Mutating a nanobody against the glycolipid transfer protein of Opisthorchis viverrini

Target sequence: MEDALKVSNAVRDLNATHLRDMLQQEQTLHLSKKDSSGSVGLLWLKRTYEFLIRTLWHLSQSTSADSMYDIIIKAYDETLTKHHNRLMRHTFKLILHSLPKRSAFIKKLAYDHDGCERQVLSGAANCVKMLQPIVAKLNELLLEFQLEDIS

Starting nanobody: QVQLQESGGGLVQAGGSLRLSCAASERLLSFLLMGWFRQAPGREREFLAQIIIKLGITYYAESVKDRTTISRDNAKNTVYLEMNNLNADDTGIYFCAANKFLLGSPNSQFNYWGQGTQVTVSS

Predicted starting complex, target first:
């Protein structure tokens, strides 16, 4: 994952002990907006997890009437669309049309076991509950350093 | 560590054609997207073409779509760019690019870049 590598490299190169130190040092050095910076990497990791959380939420609330396209496009529109240009949006949507059926996707999440829909959906909801406070803290940190847009 | 290496550049006569190759250091199927860009002196980098590796679906910049083809050979881990009917405006450095994950940085869908190959179109 390129964005995680940016964060890891920045932490190592700045000899930082935790994320706040990395963000502060990059801001002091005027590096925060560079594409290779740990700050940009962290911003996009946080945005990616916001998308993942919304995907898991919509999956957890879905039924057999919903396609994987329907589930994922909702999450995309809520999170990443505003950060993507037209070509990225178009490409993402083309890739989504090639997704397997919802039932096959759920079976894969259940390690190829059948009949696990309820458990998979419940697990997705539990993942949201666990991840949401962590991502919220990351967002607050990025807002503090003026790296994320207020919407 | 992903490496992309372009080849096939050089001097081409106006009205001629180019065929560039981009060799990847790993299997093409490990990528979602591969594409081609170019940069003329004093200008911004320009998108030319992309291919969704698994699906074979291509997309072209409108300015070049009538004379440009992107293709792939998964067995050779190579993506190609062919462009016909070249003119002086096609002179520049041509870059191969790749992406494994669309959910990263928005500055480019493409996170991996080759060093580029010079194409010069003469009259």
């Amino acid at each position: 994952m390129e964005d995680a590598l940016k964060v890891s490299n920045a932490v190592r190169d700045l000899n930082a002990t935790h994320l706040r130190d990395m963000l502060q040092q990059e801001q002091t050095l005027h590096l925060s907006k560079k594409d290779s910076s740990g700050s940009v990497g962290l911003l996009w990791l946080k945005r990616t997890y916001e998308f993942l959380i919304r995907t898991l939420w919509h999956l957890s609330q879905s039924t057999s009437a919903d396609s994987m396209y329907d589930i994922i496009i909702k999450a995309y529109d809520e999170t990443l669309t505003k950060h993507h240009n037209r070509l990225m949006r178009h490409t993402f949507k083309l890739i989504l049309h090639s997704l397997p059926k919802r039932s096959a996707f759920i079976k894969k999440l259940a390690y190829d076991h059948d009949g696990c829909e309820r458990q998979v959906l419940s697990g997705a909801a539990n993942c949201v509950k666990m991840l949401q406070p962590i991502v919220a803290k990351l967002n607050e940190l990025l807002l503090e350093f003026q790296l994320e847009d207020i919407s | 560590q992903v490496q992309l290496q372009e080849s096939g550049g050089g001097l081409v006569q106006a009205g001629g054609s180019l065929r560039l190759s981009c060799a990847a250091s790993e299997r093409l199927l490990s990528f979602l997207l591969m594409g081609w860009f170019r940069q003329a002196p004093g200008r911004e980098r320009e998108f030319l073409a992309q291919i969704i590796i698994k699906l074979g679906i291509t997309y072209y910049a409108e300015s070049v779509k009538d004379r440009t083809t992107i293709s792939r050979d998964n067995a050779k881990n190579t993506v190609y760019l062919e462009m016909n009917n070249l003119n002086a405006d096609d002179t520049g450095i041509y870059f191969c690019a790749a992406n494994k994950f669309l959910l990263g940085s928005p500055n480019s869908q493409f996170n991996y870049w080759g060093q580029g190959t010079q194409v010069t179109v003469s009259s």

Numbering runs sequentially along each chain and follows no antibody scheme. The site is mostly helical. The target presents a hydrophobic surface that includes V40, W44, F51, L80, L87, M88, F92, L94 and I95, with polar groups at D35, T48, H84, N85 and T91. The nanobody meets it chiefly through CDR3 and CDR2. Every structure and every effect on binding described here is computed, and none is measured.

The first variant combines L32T in CDR1 with G104H in CDR3. L32 grazes target I95, and G104 lies at the edge of contact with target D3 and W44. Predicted binding is about the same, so the starting nanobody remains the parent sequence. T32 still grazes I95, while H104 only brushes target W44, H84 and M88, apparently adding too little contact to matter.

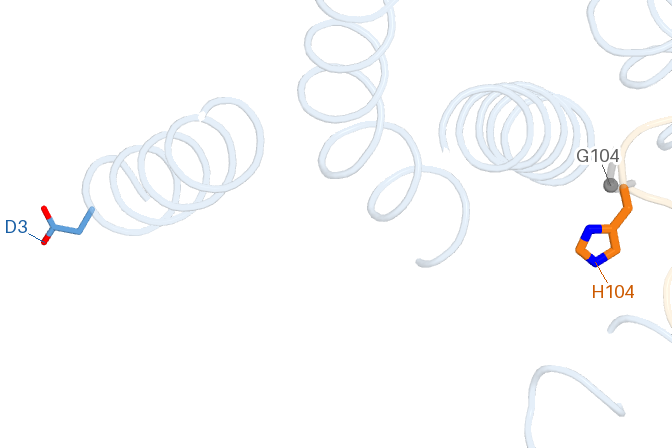
G104H near target D3, with the old side chain in gray, the new one in orange and target residues in blue. Throughout, dashed lines are the polar contacts of just the one model drawn; a bond that most other predictions lack is treated as absent in the text.

Q50N shortens a CDR2 side chain that hydrogen-bonds to target T91. The mutation is predicted to weaken binding and is dropped. The variant cannot be placed reliably on the target. Asparagine keeps the amide but is one methylene shorter, so it probably fails to reach the threonine hydroxyl.

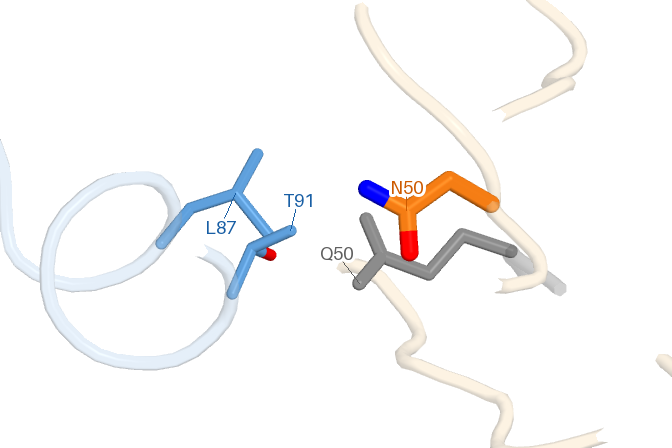
Q50N with target L87 and T91.

L33K and N111D change a CDR1 leucine resting on target T91 and a CDR3 asparagine hydrogen-bonded to target E2. By the model, this variant is less likely to bind, and the parent sequence stays. Its binding geometry is uncertain. Lysine may bury a charge, and aspartate may repel E2, but the two effects cannot be separated.

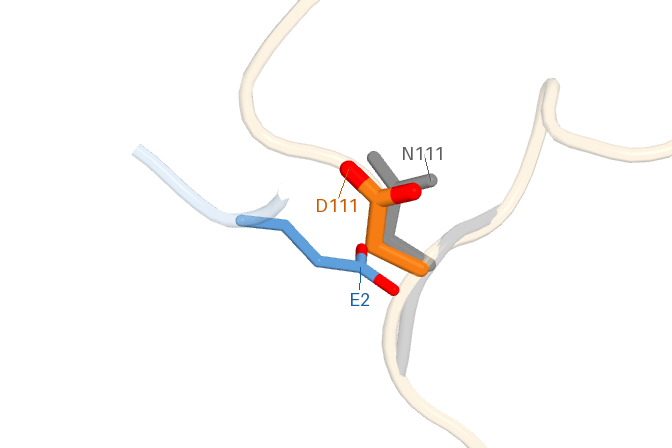
N111D beside target E2, with the variant superimposed on the pose of the parent sequence.

F101N, G104F, S108G and Q109E all fall in CDR3. F101 and S108 have no consistent partner, G104 skims target D3 and W44, and Q109 lies against target M88. Expected affinity hardly moves, and the set is not kept. F104 reaches target L45 and T48, and E109 hydrogen-bonds to target N85. The nanobody also shifts, gaining some contacts while losing others, such as that of L102 with target I95, so the changes may offset each other.

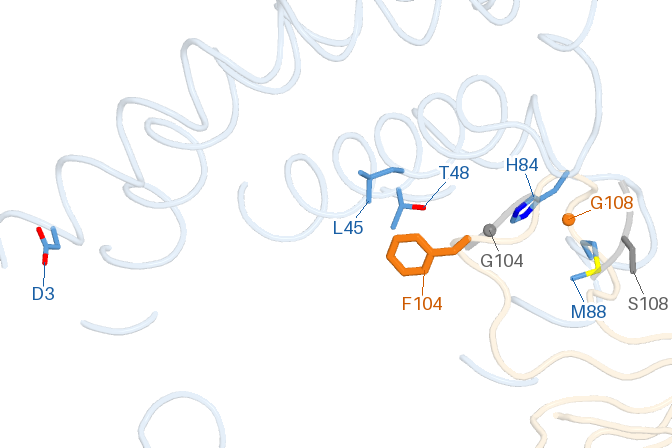
G104F and S108G with target D3, L45, T48, H84 and M88.

G104Y and S108G replace the same lightly touching glycine and unengaged serine. The modelled interface improves, and this becomes the parent sequence. Y104 settles against target G41 and W44, while G108 only brushes target M88. Nanobody L102 and S105 also gain contact with M88. The tyrosine ring plausibly covers surface that glycine leaves open, though its effect is not isolated. Histidine and phenylalanine sit differently in their variants and bring no net gain, so a ring alone seems insufficient.

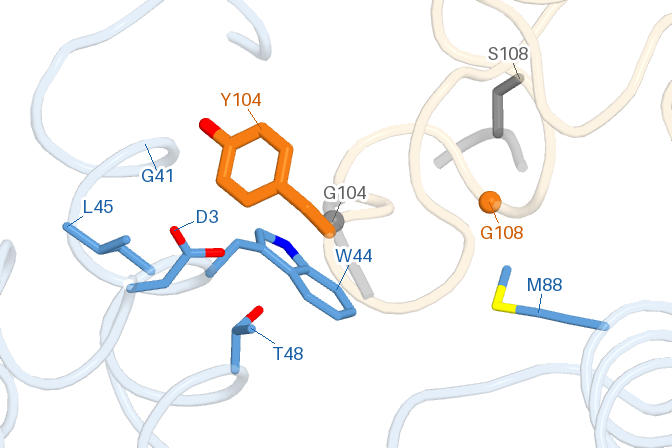
G104Y and S108G among target residues including G41, W44 and M88.

L103G and N107D alter a leucine nestled among target F51, L80 and F92 and an asparagine lying against target D35. The modelled interaction gets weaker, and neither mutation is kept. G103 makes only glancing contacts, and D107 puts a negative charge near D35. Lost hydrophobic packing and charge repulsion are both likely costs.

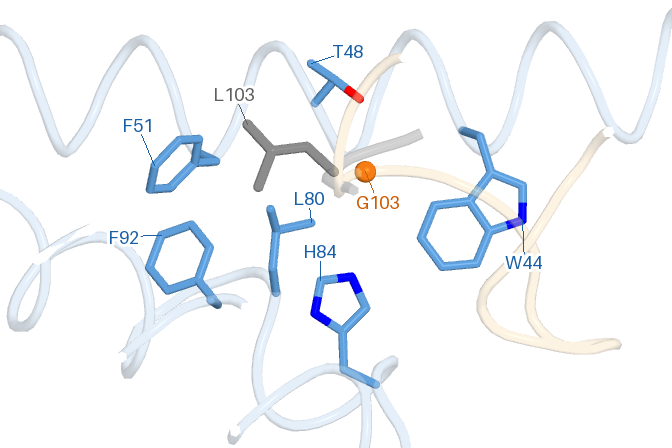
L103G with target W44, T48, F51, L80, H84 and F92.

Y104N and S105N replace the tyrosine on target G41 and W44 and the serine on target M88. The pair is expected to reduce affinity and is set aside. N104 has no lasting contact, and N105 scarcely reaches M88. Small polar amides seem a poor match for this largely nonpolar patch.

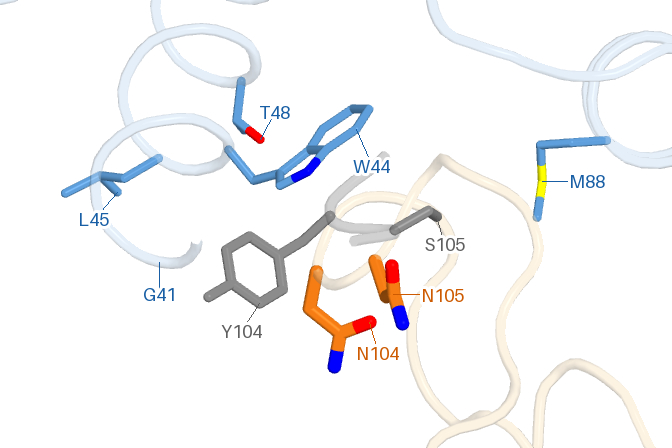
Y104N and S105N with target G41, W44, L45, T48 and M88.

The next variant carries L33A, S105V and Q109E. In the parent sequence, L33 lightly touches target T91 and S105 rests on target M88. Q109 lies against target L87 and M88, hydrogen-bonding to T91 and the M88 backbone. The modelled interface deteriorates sharply, and the variant is discarded. No dependable pose emerges to explain why. Trimming L33 while disturbing the Q109 hydrogen bonds may undermine the region around T91.

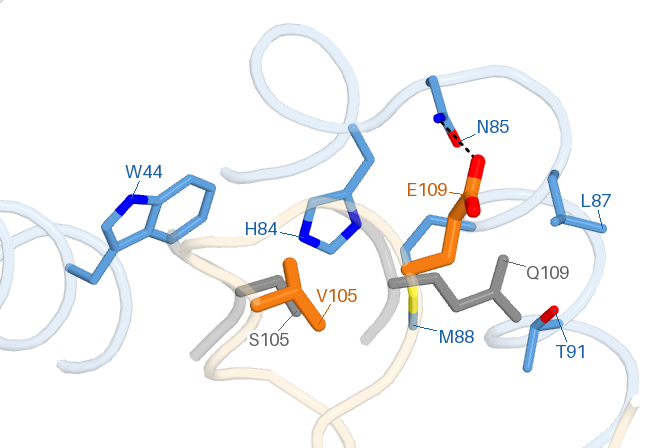
Q109E and S105V with target W44, H84, N85, L87, M88 and T91.

N107R changes only the asparagine that lies against target D35. Predicted binding is essentially unchanged, and the parent sequence stands. Arginine rests on the same aspartate, while nanobody L102 loses contact with target M88. An opposite charge nearby appears to offer no net benefit.

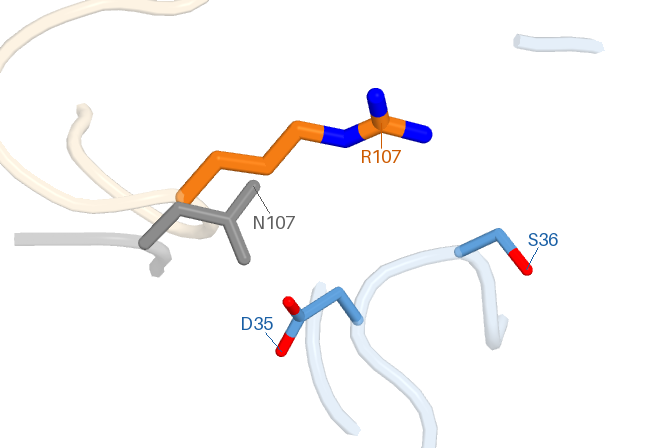
N107R beside target D35 and S36.

F101S, L103F and S105V come together in CDR3. F101 has no regular contact, L103 sits among target F51, L80 and F92, and S105 touches target M88. The combination is predicted to strengthen binding and is carried forward. F103 fits against target T48, F51 and L80, with a hydrogen bond from its backbone to T48, and V105 meets target W44. Nanobody Y104 trades target G41 for V40 and a hydrogen bond to the D35 backbone. Added hydrophobic bulk at 103 and 105 probably fills this surface better, although no single mutation can take the credit.

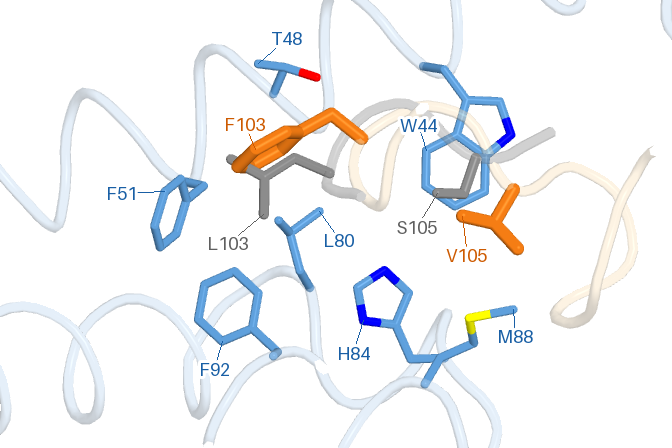
L103F and S105V among target residues including W44, T48, F51, L80 and M88.

N99L replaces a CDR3 asparagine that just reaches target M88. The modelled interaction gets stronger, and L99 joins the parent sequence. Leucine presses against M88 and nanobody L102 gains packing with target H84, although F103 loses its hydrogen bond to target T48. This gain belongs to one mutation, likely because a nonpolar side chain suits methionine better than an amide does.

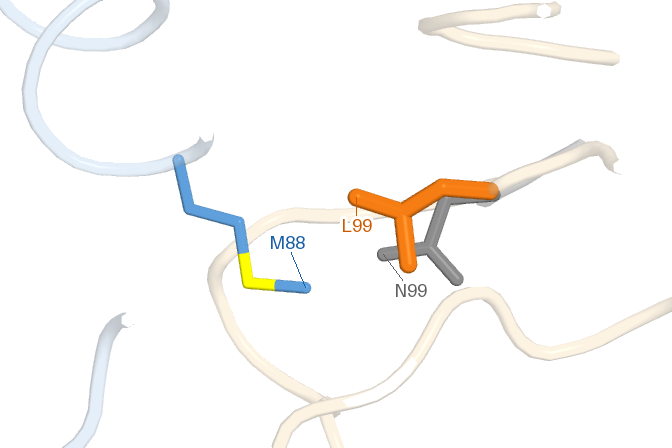
N99L beside target M88.

L29D in CDR1 is combined with K100R, Q109E and F110Y in CDR3. L29 and K100 have no stable contacts, and Q109 and F110 only graze target M88 in this parent sequence. The set is expected to enhance affinity and is adopted. D29 and R100 stay unengaged, and E109 and Y110 remain marginal. Nanobody L102 gains contact with target T91 as L99 eases off M88. These contacts do not explain the gain. With Q109E and S105V both now retained, suspicion for the earlier sharp decline falls on L33A, though Q109 is more engaged in that background.

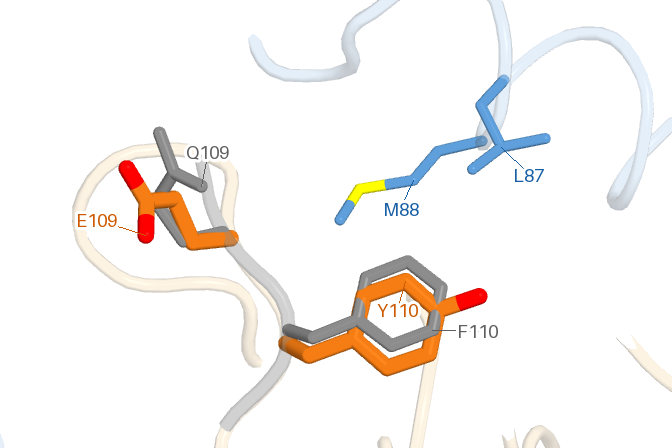
F110Y and Q109E with target L87 and M88.

K54R and N107R change a CDR2 lysine with no consistent partner and the asparagine that now hydrogen-bonds to target D35. The modelled interface is about as good as before, so neither is kept. R54 stays unengaged, R107 forms a salt bridge with D35, and nanobody L102 loses its contact with target T91.

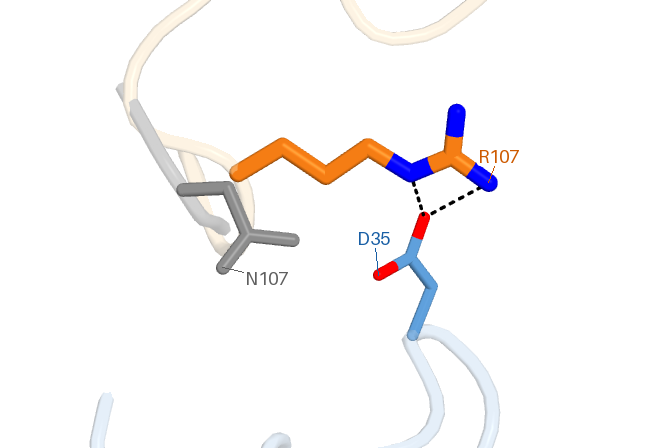
N107R, from the variant that also carries K54R, beside target D35.

N107R alone replaces the same hydrogen-bonding asparagine. Expected affinity again holds level, and N107 stays. The salt bridge with target D35 returns, as does the loss of contact between L102 and target T91. The bridge probably just substitutes for an already useful hydrogen bond.

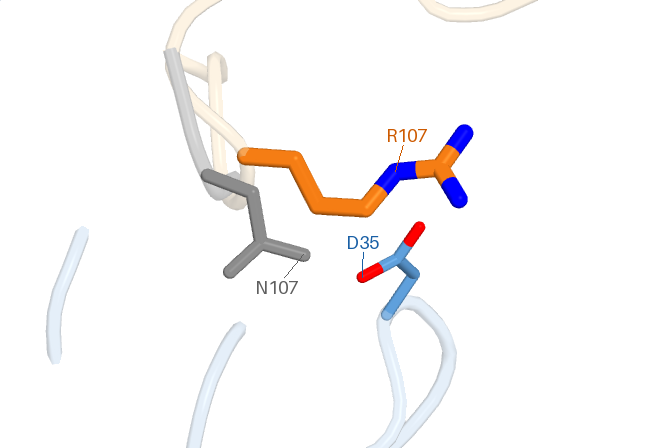
N107R as a single mutation beside target D35.

L55Q in CDR2 accompanies L99Y and P106M. L55 brushes target S98, L99 brushes target M88, and P106 rests on target D35 and V40. By the model, this variant is far less likely to bind, and it is dropped. The new side chains keep the same partners, with Y99 more firmly on M88, but nanobody L102 loses its backbone hydrogen bond to target H84 and its packing against H84 and T91. Removing the rigid proline or adding a bulky tyrosine may distort CDR3.

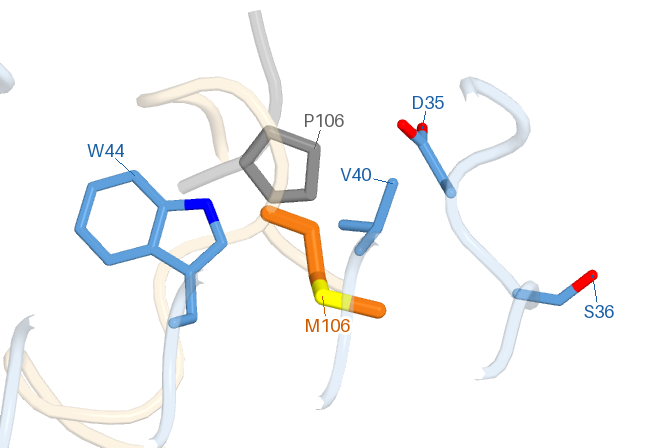
P106M with target D35, S36, V40 and W44.

The best design carries L29D, N99L, K100R, F101S, L103F, G104Y, S105V, S108G, Q109E and F110Y. It is predicted to bind far better than the starting nanobody, and its interface is modelled with confidence.

Final sequence: QVQLQESGGGLVQAGGSLRLSCAASERLDSFLLMGWFRQAPGREREFLAQIIIKLGITYYAESVKDRTTISRDNAKNTVYLEMNNLNADDTGIYFCAALRSLFYVPNGEYNYWGQGTQVTVSS

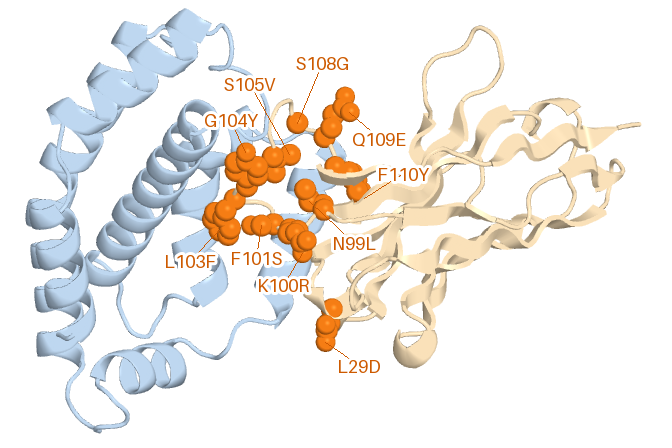
The final complex, with the target in pale blue, the nanobody in pale orange and side chains that differ from the start as orange spheres.

Against this target, the predictions favor a hydrophobic CDR3 with polar contacts at its edges. Nanobody L102 spans target H84, M88, T91 and F92 and hydrogen-bonds to H84 through its backbone. Position 103 suits a large nonpolar side chain against target T48, F51 and L80. Tyrosine at 104 covers target V40 and W44 and bonds to the D35 backbone, while valine at 105 and leucine at 99 suit the surroundings of target M88. Nanobody P106 and N107 meet D35, and the G108 backbone bonds to target N85. Outside CDR3, the predictions favor glutamine at 50, long enough to reach target T91, with L32, L33, F47, I52 and Y59 covering the target helix from L87 to I95.

They disfavor shortening Q50. From combined mutations, they also argue against glycine at 103, small amides at 104 and 105, alanine or lysine at 33, acidic residues facing target D35 or E2, and tyrosine at 99 together with loss of P106. Arginine at 107 is tolerated but brings no predicted gain, even when it forms a salt bridge.